# A nanobody against a gamma-glutamylcyclotransferase family protein

The surface covered by this nanobody was built mostly of loops and helices, with a group of aromatic side chains flanked by a glutamate and by arginines. It belonged to a gamma-glutamylcyclotransferase family protein from unclassified Planctomycetaceae. All structures and binding effects here were computed, not measured.

Target: MTDVESIFVYGSLRTGMPQHSLLAGARFLGETLTLAEFTLFDTGEWPAAITGGKTAITGEVYAVPKDRLVEIDRYERHPSFFRRTQVMLADRRSAWMWIYVAQIQPHWRSLDCGCWQMT

Starting nanobody: QVQLVESGGGLVQPGGSLRLSCAASGFTSRLLLFAWFRQAPGKEREGVSWLYLSSGTATYVDSVKDRFTISRHNANNTVYLQMNMLKPEDTAIYYCAATELIGPGDYEGVFDYWGQGTQVTVSS

Modelled complex:
């Protein structure tokens, strides 16, 4: 009950995506957008959002206990591949988001729509 | 504790076939990615094939494309590498690797679990 955190997920942790079970029992707080300050890449199997672009990213907000953040951090390889970062969402809520901070690969394509889907 | 155990290596003539197996056990969460790597004498270890378990997507390094097939057995977390039309340059120790965590699969540092390796020798 103590120390519930809001998270924003835009990839494999979303509803219907392969790793959603990591959020089992978490309270869904709705779908929203980030501010338009990112670039979103499709790596082929998961998306990578980086700062410094003009794209608003579509995603889902959940309330999770702090110990769940540790599990998600492990999955995301925080802080070496993804870094958990507090961001402002378009609906003015704050949430934790895992932003990609490692080397971008040449074959990744940008998703100008800000939406990632598993193909 | 996670274990990967390879089998199926051996000596084969050029043009022959082998099927390698990798049995995974002991993992606490769902595996995300399997890969086969190989290391030839005097060379750096290189990726050969990758299988993403959620999508079922298989990819291959160009030198083995259309000759090797990665697949899995749904019932028991066993991954295979079917190797056809084998060439002397395929001679190497083949390693199975796996991870439960996100990351670019062409970097071997993202694989948390490794088998001990199985020798494949292609010689006339």
């Amino acid at each position: 009950m103590t120390d519930v955190e809001s998270i924003f997920v835009y990839g494999s942790l979303r509803t219907g995506m392969p790793q959603h079970s990591l959020l089992a029992g978490a309270r869904f707080l709705g779908e929203t957008l980030t501010l338009a300050e990112f670039t979103l890449f499709d790596t082929g199997e998961w998306p990578a959002a980086i700062t410094g672009g003009k794209t608003a990213i579509t995603g889902e907000v959940y309330a999770v206990p702090k110990d769940r953040l540790v599990e998600i951090d492990r999955y995301e390889r925080h802080p070496s591949f993804f870094r958990r970062t507090q961001v402002m969402l378009a609906d003015r809520r704050s949430a934790w988001m895992w932003i990609y901070v490692a080397q971008i690969q040449p074959h990744w394509r940008s998703l100008d729509c800000g939406c990632w889907q598993m193909t | 504790q996670v274990q990967l155990v390879e089998s199926g290596g051996g000596l084969v003539q050029p043009g022959g076939s082998l099927r390698l197996s990798c049995a995974a056990s002991g993992f606490t969460s769902r595996l995300l990615l399997f890969a086969w790597f190989r290391q030839a004498p005097g060379k750096e270890r290189e990726g050969v094939s990758w299988l993403y378990l959620s999508s079922g997507t298989a990819t291959y390094v160009d030198s083995v494309k259309d000759r090797f097939t990665i697949s899995r057995h749904n019932a028991n977390n066993t991954v295979y590498l079917q190797m056809n039309m084998l060439k002397p340059e395929d001679t190497a120790i083949y390693y199975c690797a796996a991870t439960e965590l996100i990351g670019p699969g062409d970097y071997e540092g993202v694989f948390d679990y490794w088998g001990q390796g199985t020798q494949v020798t292609v010689s006339s």

Numbering runs sequentially along each chain, not by an antibody scheme. In the starting model, the binder's CDR2 loop met target Pro18 and Glu45. Its CDR3 loop lay against the target's aromatic Trp46, Tyr75, Phe81 and Phe82 and the positively charged Arg74 and Arg77. At each step, a script edited the current lead, meaning the best binder design so far.

## First contacts in CDR3 and CDR2

The first step combined L101Y and V110H. Binder Leu101 had rested against target Arg74 and Arg77, while Val110 touched Phe81 and hydrogen-bonded through its backbone to Arg77. Computed binding went down sharply, and the starting design stayed. The variant could not be placed reliably on the target. The larger rings may have crowded the interface, but neither edit could be blamed alone.

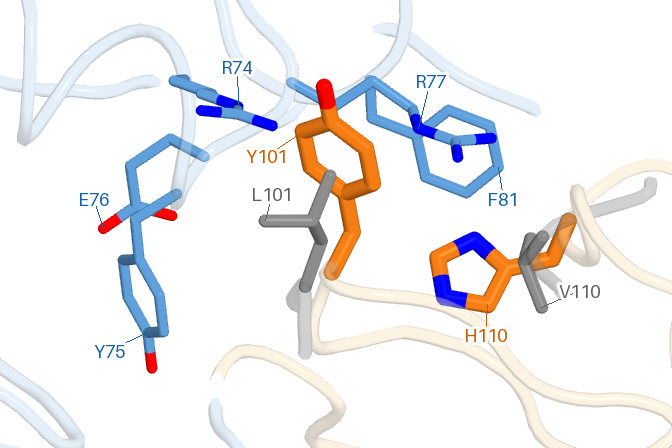
L101Y and V110H near target Arg74, Arg77 and Phe81, with old side chains gray, new ones orange and target residues blue. These views use one predicted model apiece and draw its polar contacts as dashes; the discussion ignores those that don't recur across predictions.

S54V and S55Y replaced neighboring CDR2 serines: Ser54 touched target Pro18, and Ser55 hydrogen-bonded to Glu45. The pair sent computed binding far down and was discarded. No dependable bound arrangement emerged, perhaps because this stretch of loop had too little room for the added bulk.

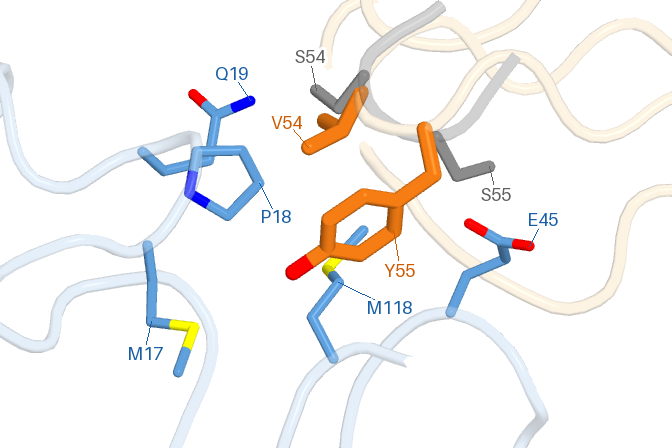
S54V and S55Y, overlaid on the earlier design's pose, near target Pro18, Glu45 and Met118.

V110D put a negative charge in place of the valine beside target Arg77 and Phe81. Computed binding went up, making this the current lead. Asp110 kept the backbone hydrogen bond to Arg77 and added a salt bridge, an attraction between opposite charges that probably explained the gain.

The neighbors adjusted too. Binder Arg30 now touched target Leu22, and Ile102 reached Phe81. Meanwhile binder Thr99 and Asp112 lost their bonds to Arg77, and Tyr107 left Phe81.

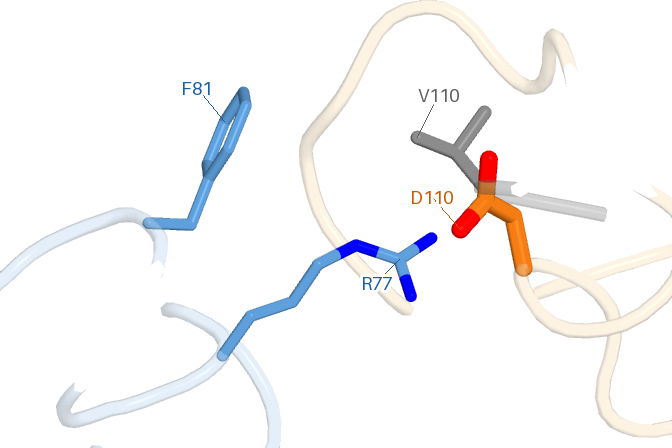
V110D beside target Arg77 and Phe81.

G103S added a small side chain at binder Gly103, which had only grazed target Trp46, Arg77 and Phe81. Computed binding went down steeply, so the glycine stayed. The model gave no trustworthy placement. Glycine fits tight spaces and allows unusual backbone angles, and either property could have mattered.

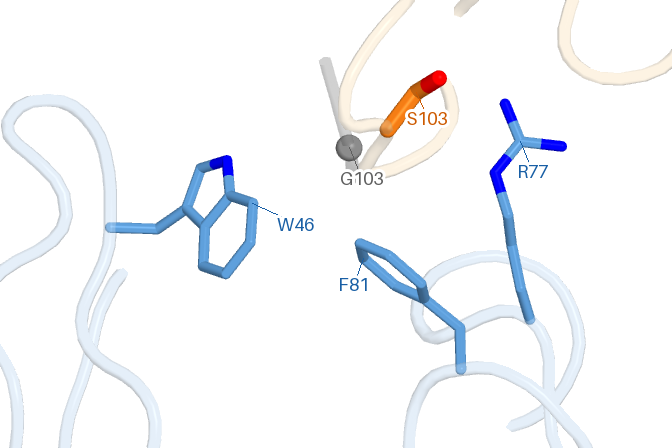
G103S beside target Trp46, Arg77 and Phe81.

## Around target Glu45 and Gln19

T57N and G109S came together. Binder Thr57 had hydrogen-bonded to target Glu45, whereas Gly109 in CDR3 had no lasting contact with the target. Computed binding went up, and both edits entered the current lead. Asn57 kept a hydrogen bond to Glu45 and also nestled against it, while Ser109 found no steady partner. A closer fit of the amide was a plausible cause, although an effect of Ser109 on loop shape could not be excluded.

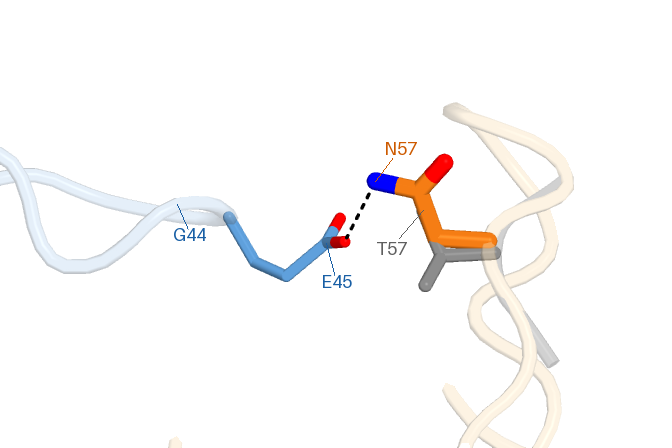
T57N beside target Gly44 and Glu45.

In CDR1, L32F replaced a leucine that leaned on target Gln19. With this edit computed binding went up, and it was carried forward. Phe32 lay against target Trp46 instead. An aromatic ring probably found a better partner in the broad tryptophan than leucine had in the polar glutamine.

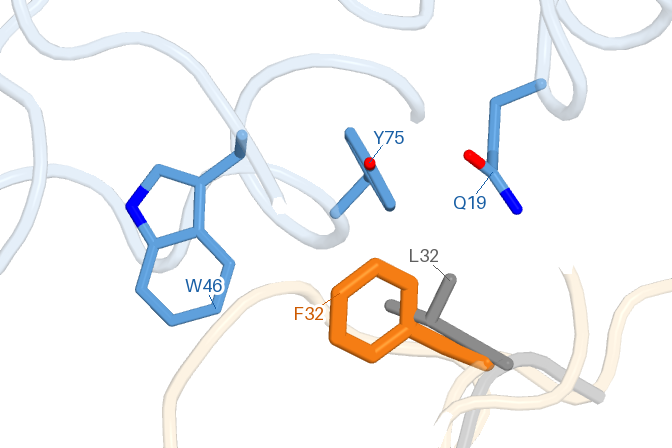
L32F among target Gln19, Trp46 and Tyr75.

## The charged flanks

D110V restored the original valine, replacing the aspartate that lay against target Arg77 and paired with its charge. Computed binding went down a long way, and the current lead kept Asp110. Valine preserved the backbone hydrogen bond, and binder Thr99 regained its bond to Arg77, but the salt bridge was gone. So were the Arg30 contact with target Leu22 and a bridge that binder Asp112 had by then formed with Arg74. The charge at 110 seemed to help seat the wider interface.

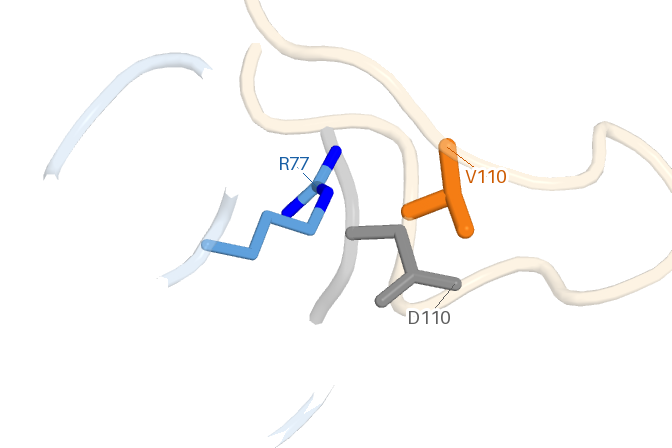
D110V beside target Arg77.

Y52W enlarged the CDR2 tyrosine that rested on target Glu45 and Trp46. Computed binding went down, and the edit was dropped. Trp52 touched Glu45 but not Trp46. The salt bridges from binder Asp110 and Asp112 disappeared, as did the Arg30 contact with target Leu22, suggesting that the bigger ring shifted how the binder sat.

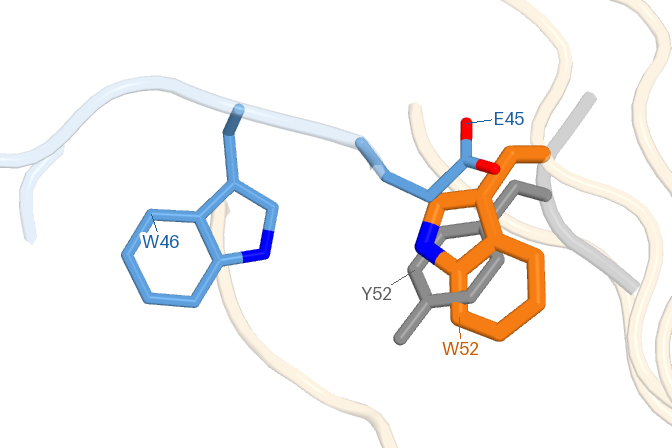
Y52W beside target Glu45 and Trp46.

N57A removed the amide that touched and hydrogen-bonded to target Glu45. This brought computed binding down, so Asn57 remained. Alanine hardly reached the glutamate, which supported the idea that a polar side chain was useful here.

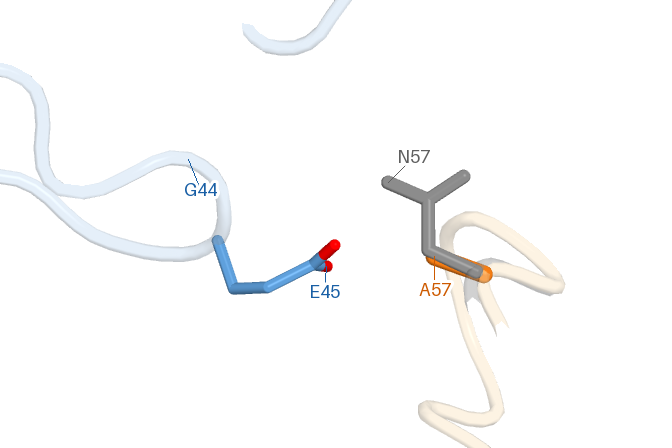
N57A beside target Gly44 and Glu45.

Y52M and D110F changed both flanks at once, replacing the tyrosine on target Glu45 and Trp46 and the aspartate on Arg77. Computed binding went far down, and neither edit was kept. Met52 touched only Glu45. Phe110 held the backbone hydrogen bond and lay against Arg77 and Phe81, but could form no salt bridge. Binder Arg30, Pro104 and Asp112 also lost their respective contacts with Leu22, Trp46 and Arg74. The new nonpolar contact apparently could not repay these losses, though each edit's share was unknown.

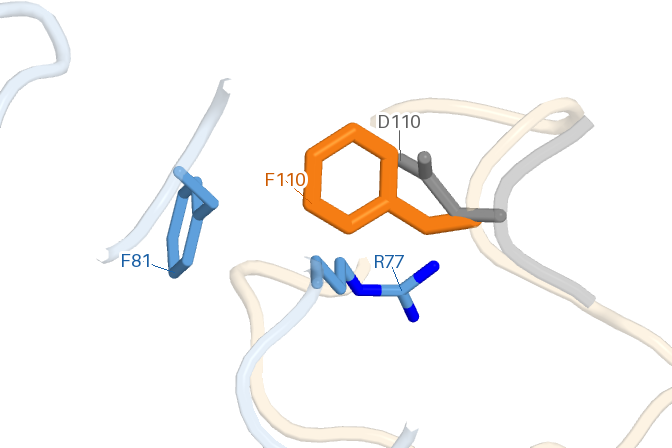
D110F beside target Arg77 and Phe81.

## The aromatic patch and the CDR2 serines

G103P and P104I altered adjacent CDR3 residues: the glycine that skimmed the aromatic patch and the proline that sat on target Trp46 and Phe81. Computed binding went down, leaving the current lead unchanged. Pro103 touched Trp46 and made a backbone hydrogen bond to it, while Ile104 met Trp46, Arg77 and Phe81. However, binder Phe32 moved from Trp46 to Gln19, Tyr52 also left Trp46, and Asp110 lost its salt bridge. The local gains seemed to come at the expense of more useful contacts elsewhere.

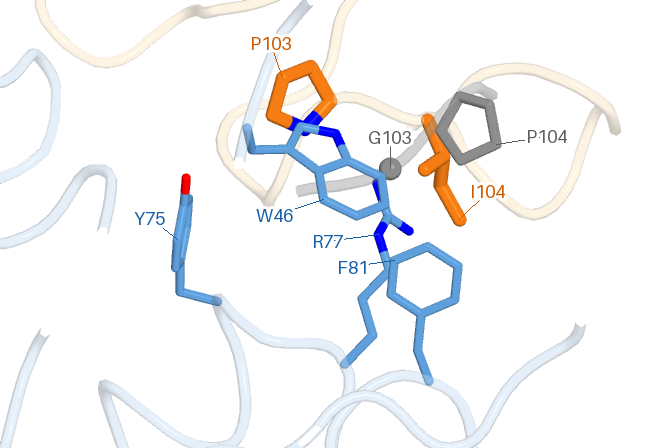
G103P and P104I among target Trp46, Tyr75, Arg77 and Phe81.

S55H put a ring in place of the small hydroxyl side chain bonded to target Glu45. Computed binding went down sharply, and the serine stayed. His55 still hydrogen-bonded to Glu45 and also reached target Met118, but binder Tyr52 lost Trp46. Keeping the bond was evidently not enough, perhaps because the larger residue displaced the loop.

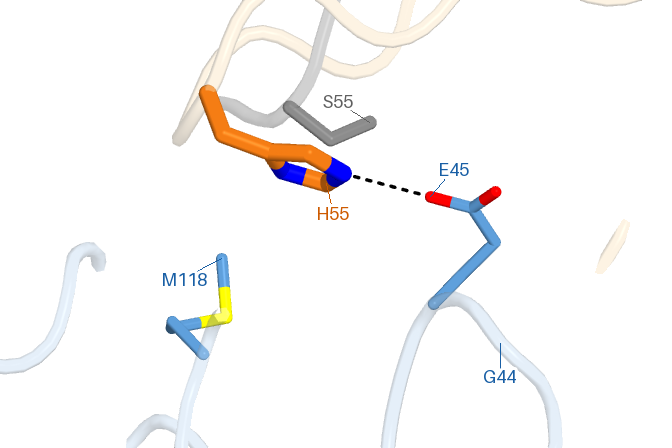
S55H near target Gly44, Glu45 and Met118.

The next step paired I102S with D106G. Binder Ile102 had nestled among target Trp46, Tyr75, Glu76, Phe81 and Phe82, with its backbone hydrogen-bonded to Arg77 and to the backbone of Tyr75. Asp106 had no persistent target contact. Computed binding went down heavily, and the pair was set aside. No reliable complex was predicted. Putting a small polar residue into a largely hydrophobic site was the likelier cause, but the new glycine might also have loosened CDR3.

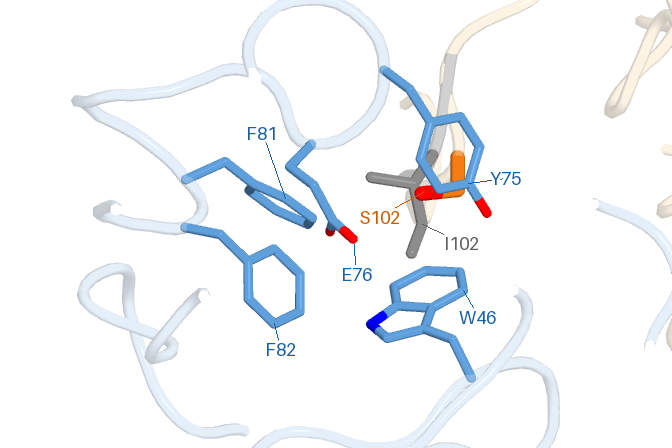
I102S, overlaid on the earlier design's pose, among target Trp46, Tyr75, Glu76, Phe81 and Phe82.

S55N exchanged the serine's hydroxyl, a partner of target Glu45, for an amide. Down went computed binding, by a wide margin, and the edit was not kept. Asn55 bonded to the backbone of target Gly44 instead and touched Met118. Its longer reach probably suited the glutamate poorly.

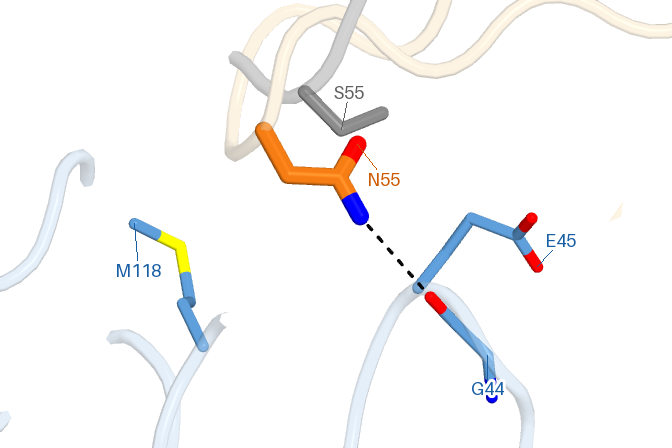
S55N near target Gly44, Glu45 and Met118.

G103A added just a methyl group where glycine brushed target Trp46, Arg77 and Phe81. That was enough to send computed binding far down, so Gly103 stayed. Ala103 itself made only faint contact with Trp46 and Arg77. Binder Tyr52 and Pro104 both lost Trp46, and Arg30 traded target Leu22 for the backbone of Pro18. New contacts from binder Thr99 to Arg77 and Leu101 to Tyr75 did not compensate. The methyl seemed to alter how CDR3 lay on the patch.

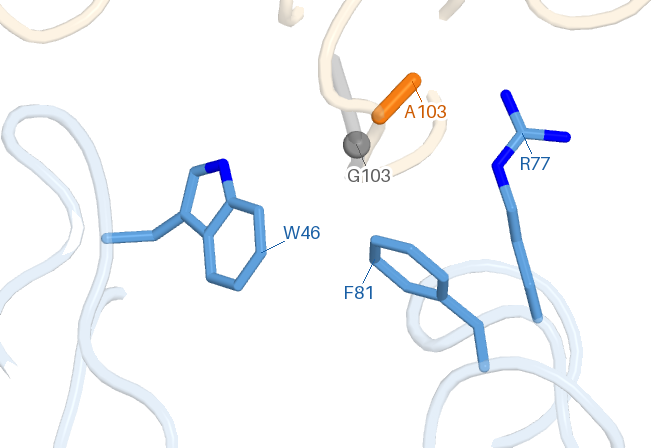
G103A beside target Trp46, Arg77 and Phe81.

G103R placed a long, positive side chain at the same lightly touching position. Computed binding again went down steeply, and the current lead stood. The variant had no credible placement. Repulsion from target Arg77 may have contributed, but the results with neutral alanine and serine pointed to space or backbone shape as the shared problem.

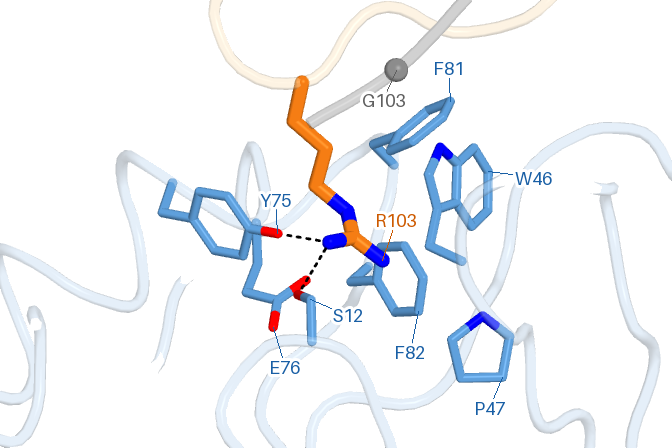
G103R among target residues including Trp46, Tyr75, Phe81 and Phe82.

S55A took away the hydroxyl that bonded to target Glu45 while keeping the residue small. Computed binding went down greatly, and the edit was discarded. Ala55 merely brushed target Met118, binder Arg30 lost Leu22, and Asp110 lost its bridge to Arg77. Together with the larger replacements, this suggested that position 55 needed both compactness and a hydrogen bond to Glu45.

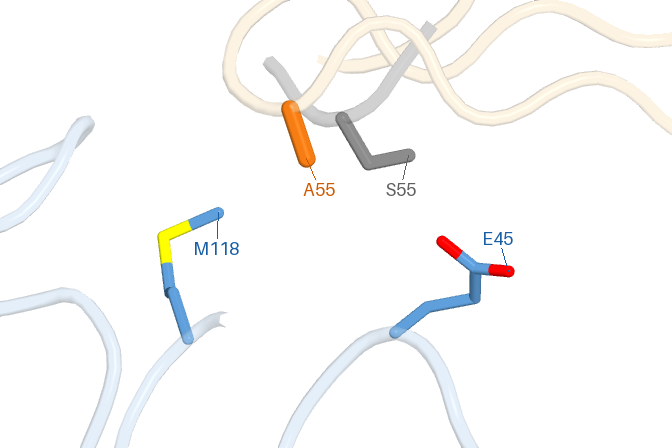
S55A near target Glu45 and Met118.

S54L put a larger hydrophobic residue in place of the serine touching target Pro18. Computed binding went down, so Ser54 was retained. Leu54 kept Pro18 and reached target Trp116 and Met118, and binder Arg30 gained a hydrogen bond to Ser21. Yet binder Tyr52 lost Trp46, so the extra contact at the rim may have disturbed the central fit.

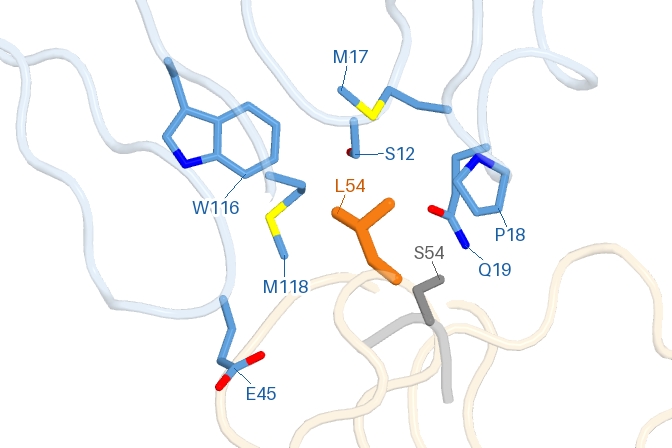
S54L near target Pro18, Trp116 and Met118.

## The whole interface

The best design carried L32F, T57N, G109S and V110D. Its computed binding had gone far up from the start, and its interface was predicted with confidence.

Final nanobody: QVQLVESGGGLVQPGGSLRLSCAASGFTSRLFLFAWFRQAPGKEREGVSWLYLSSGNATYVDSVKDRFTISRHNANNTVYLQMNMLKPEDTAIYYCAATELIGPGDYESDFDYWGQGTQVTVSS

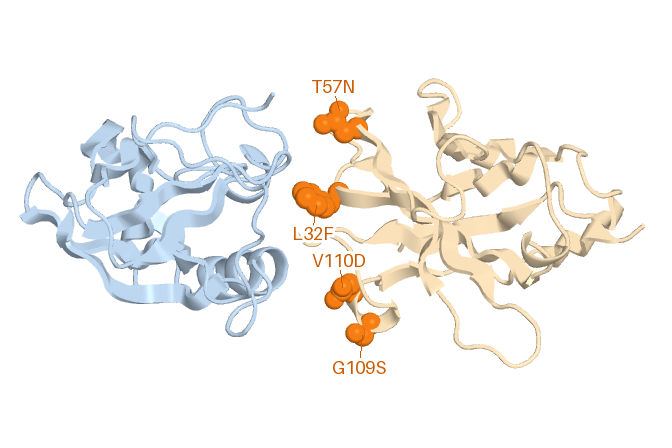
The final complex, with the target pale blue, the binder pale orange and side chains that differ from the start as orange spheres.

The predictions favored a binder that covered the target's aromatic patch with hydrophobic residues. Binder Ile102 sat at its center, Pro104 lay alongside, and the rings of Phe32 and Tyr52 met target Trp46. On one flank, the target's arginines were best matched by acids, with binder Asp110 on Arg77 and Glu100 and Asp112 on Arg74, although only position 110 was tested directly. On the other, target Glu45 favored compact hydrogen-bond donors: serine at 55 and a polar residue such as asparagine at 57.

The changes to avoid were adding a side chain at 103, removing the charge at 110, replacing Ser55, and adding bulk at 52 or 54. Several edits made new contacts and still sent computed binding down, often while loosening the hold on target Trp46, Glu45 or Arg77.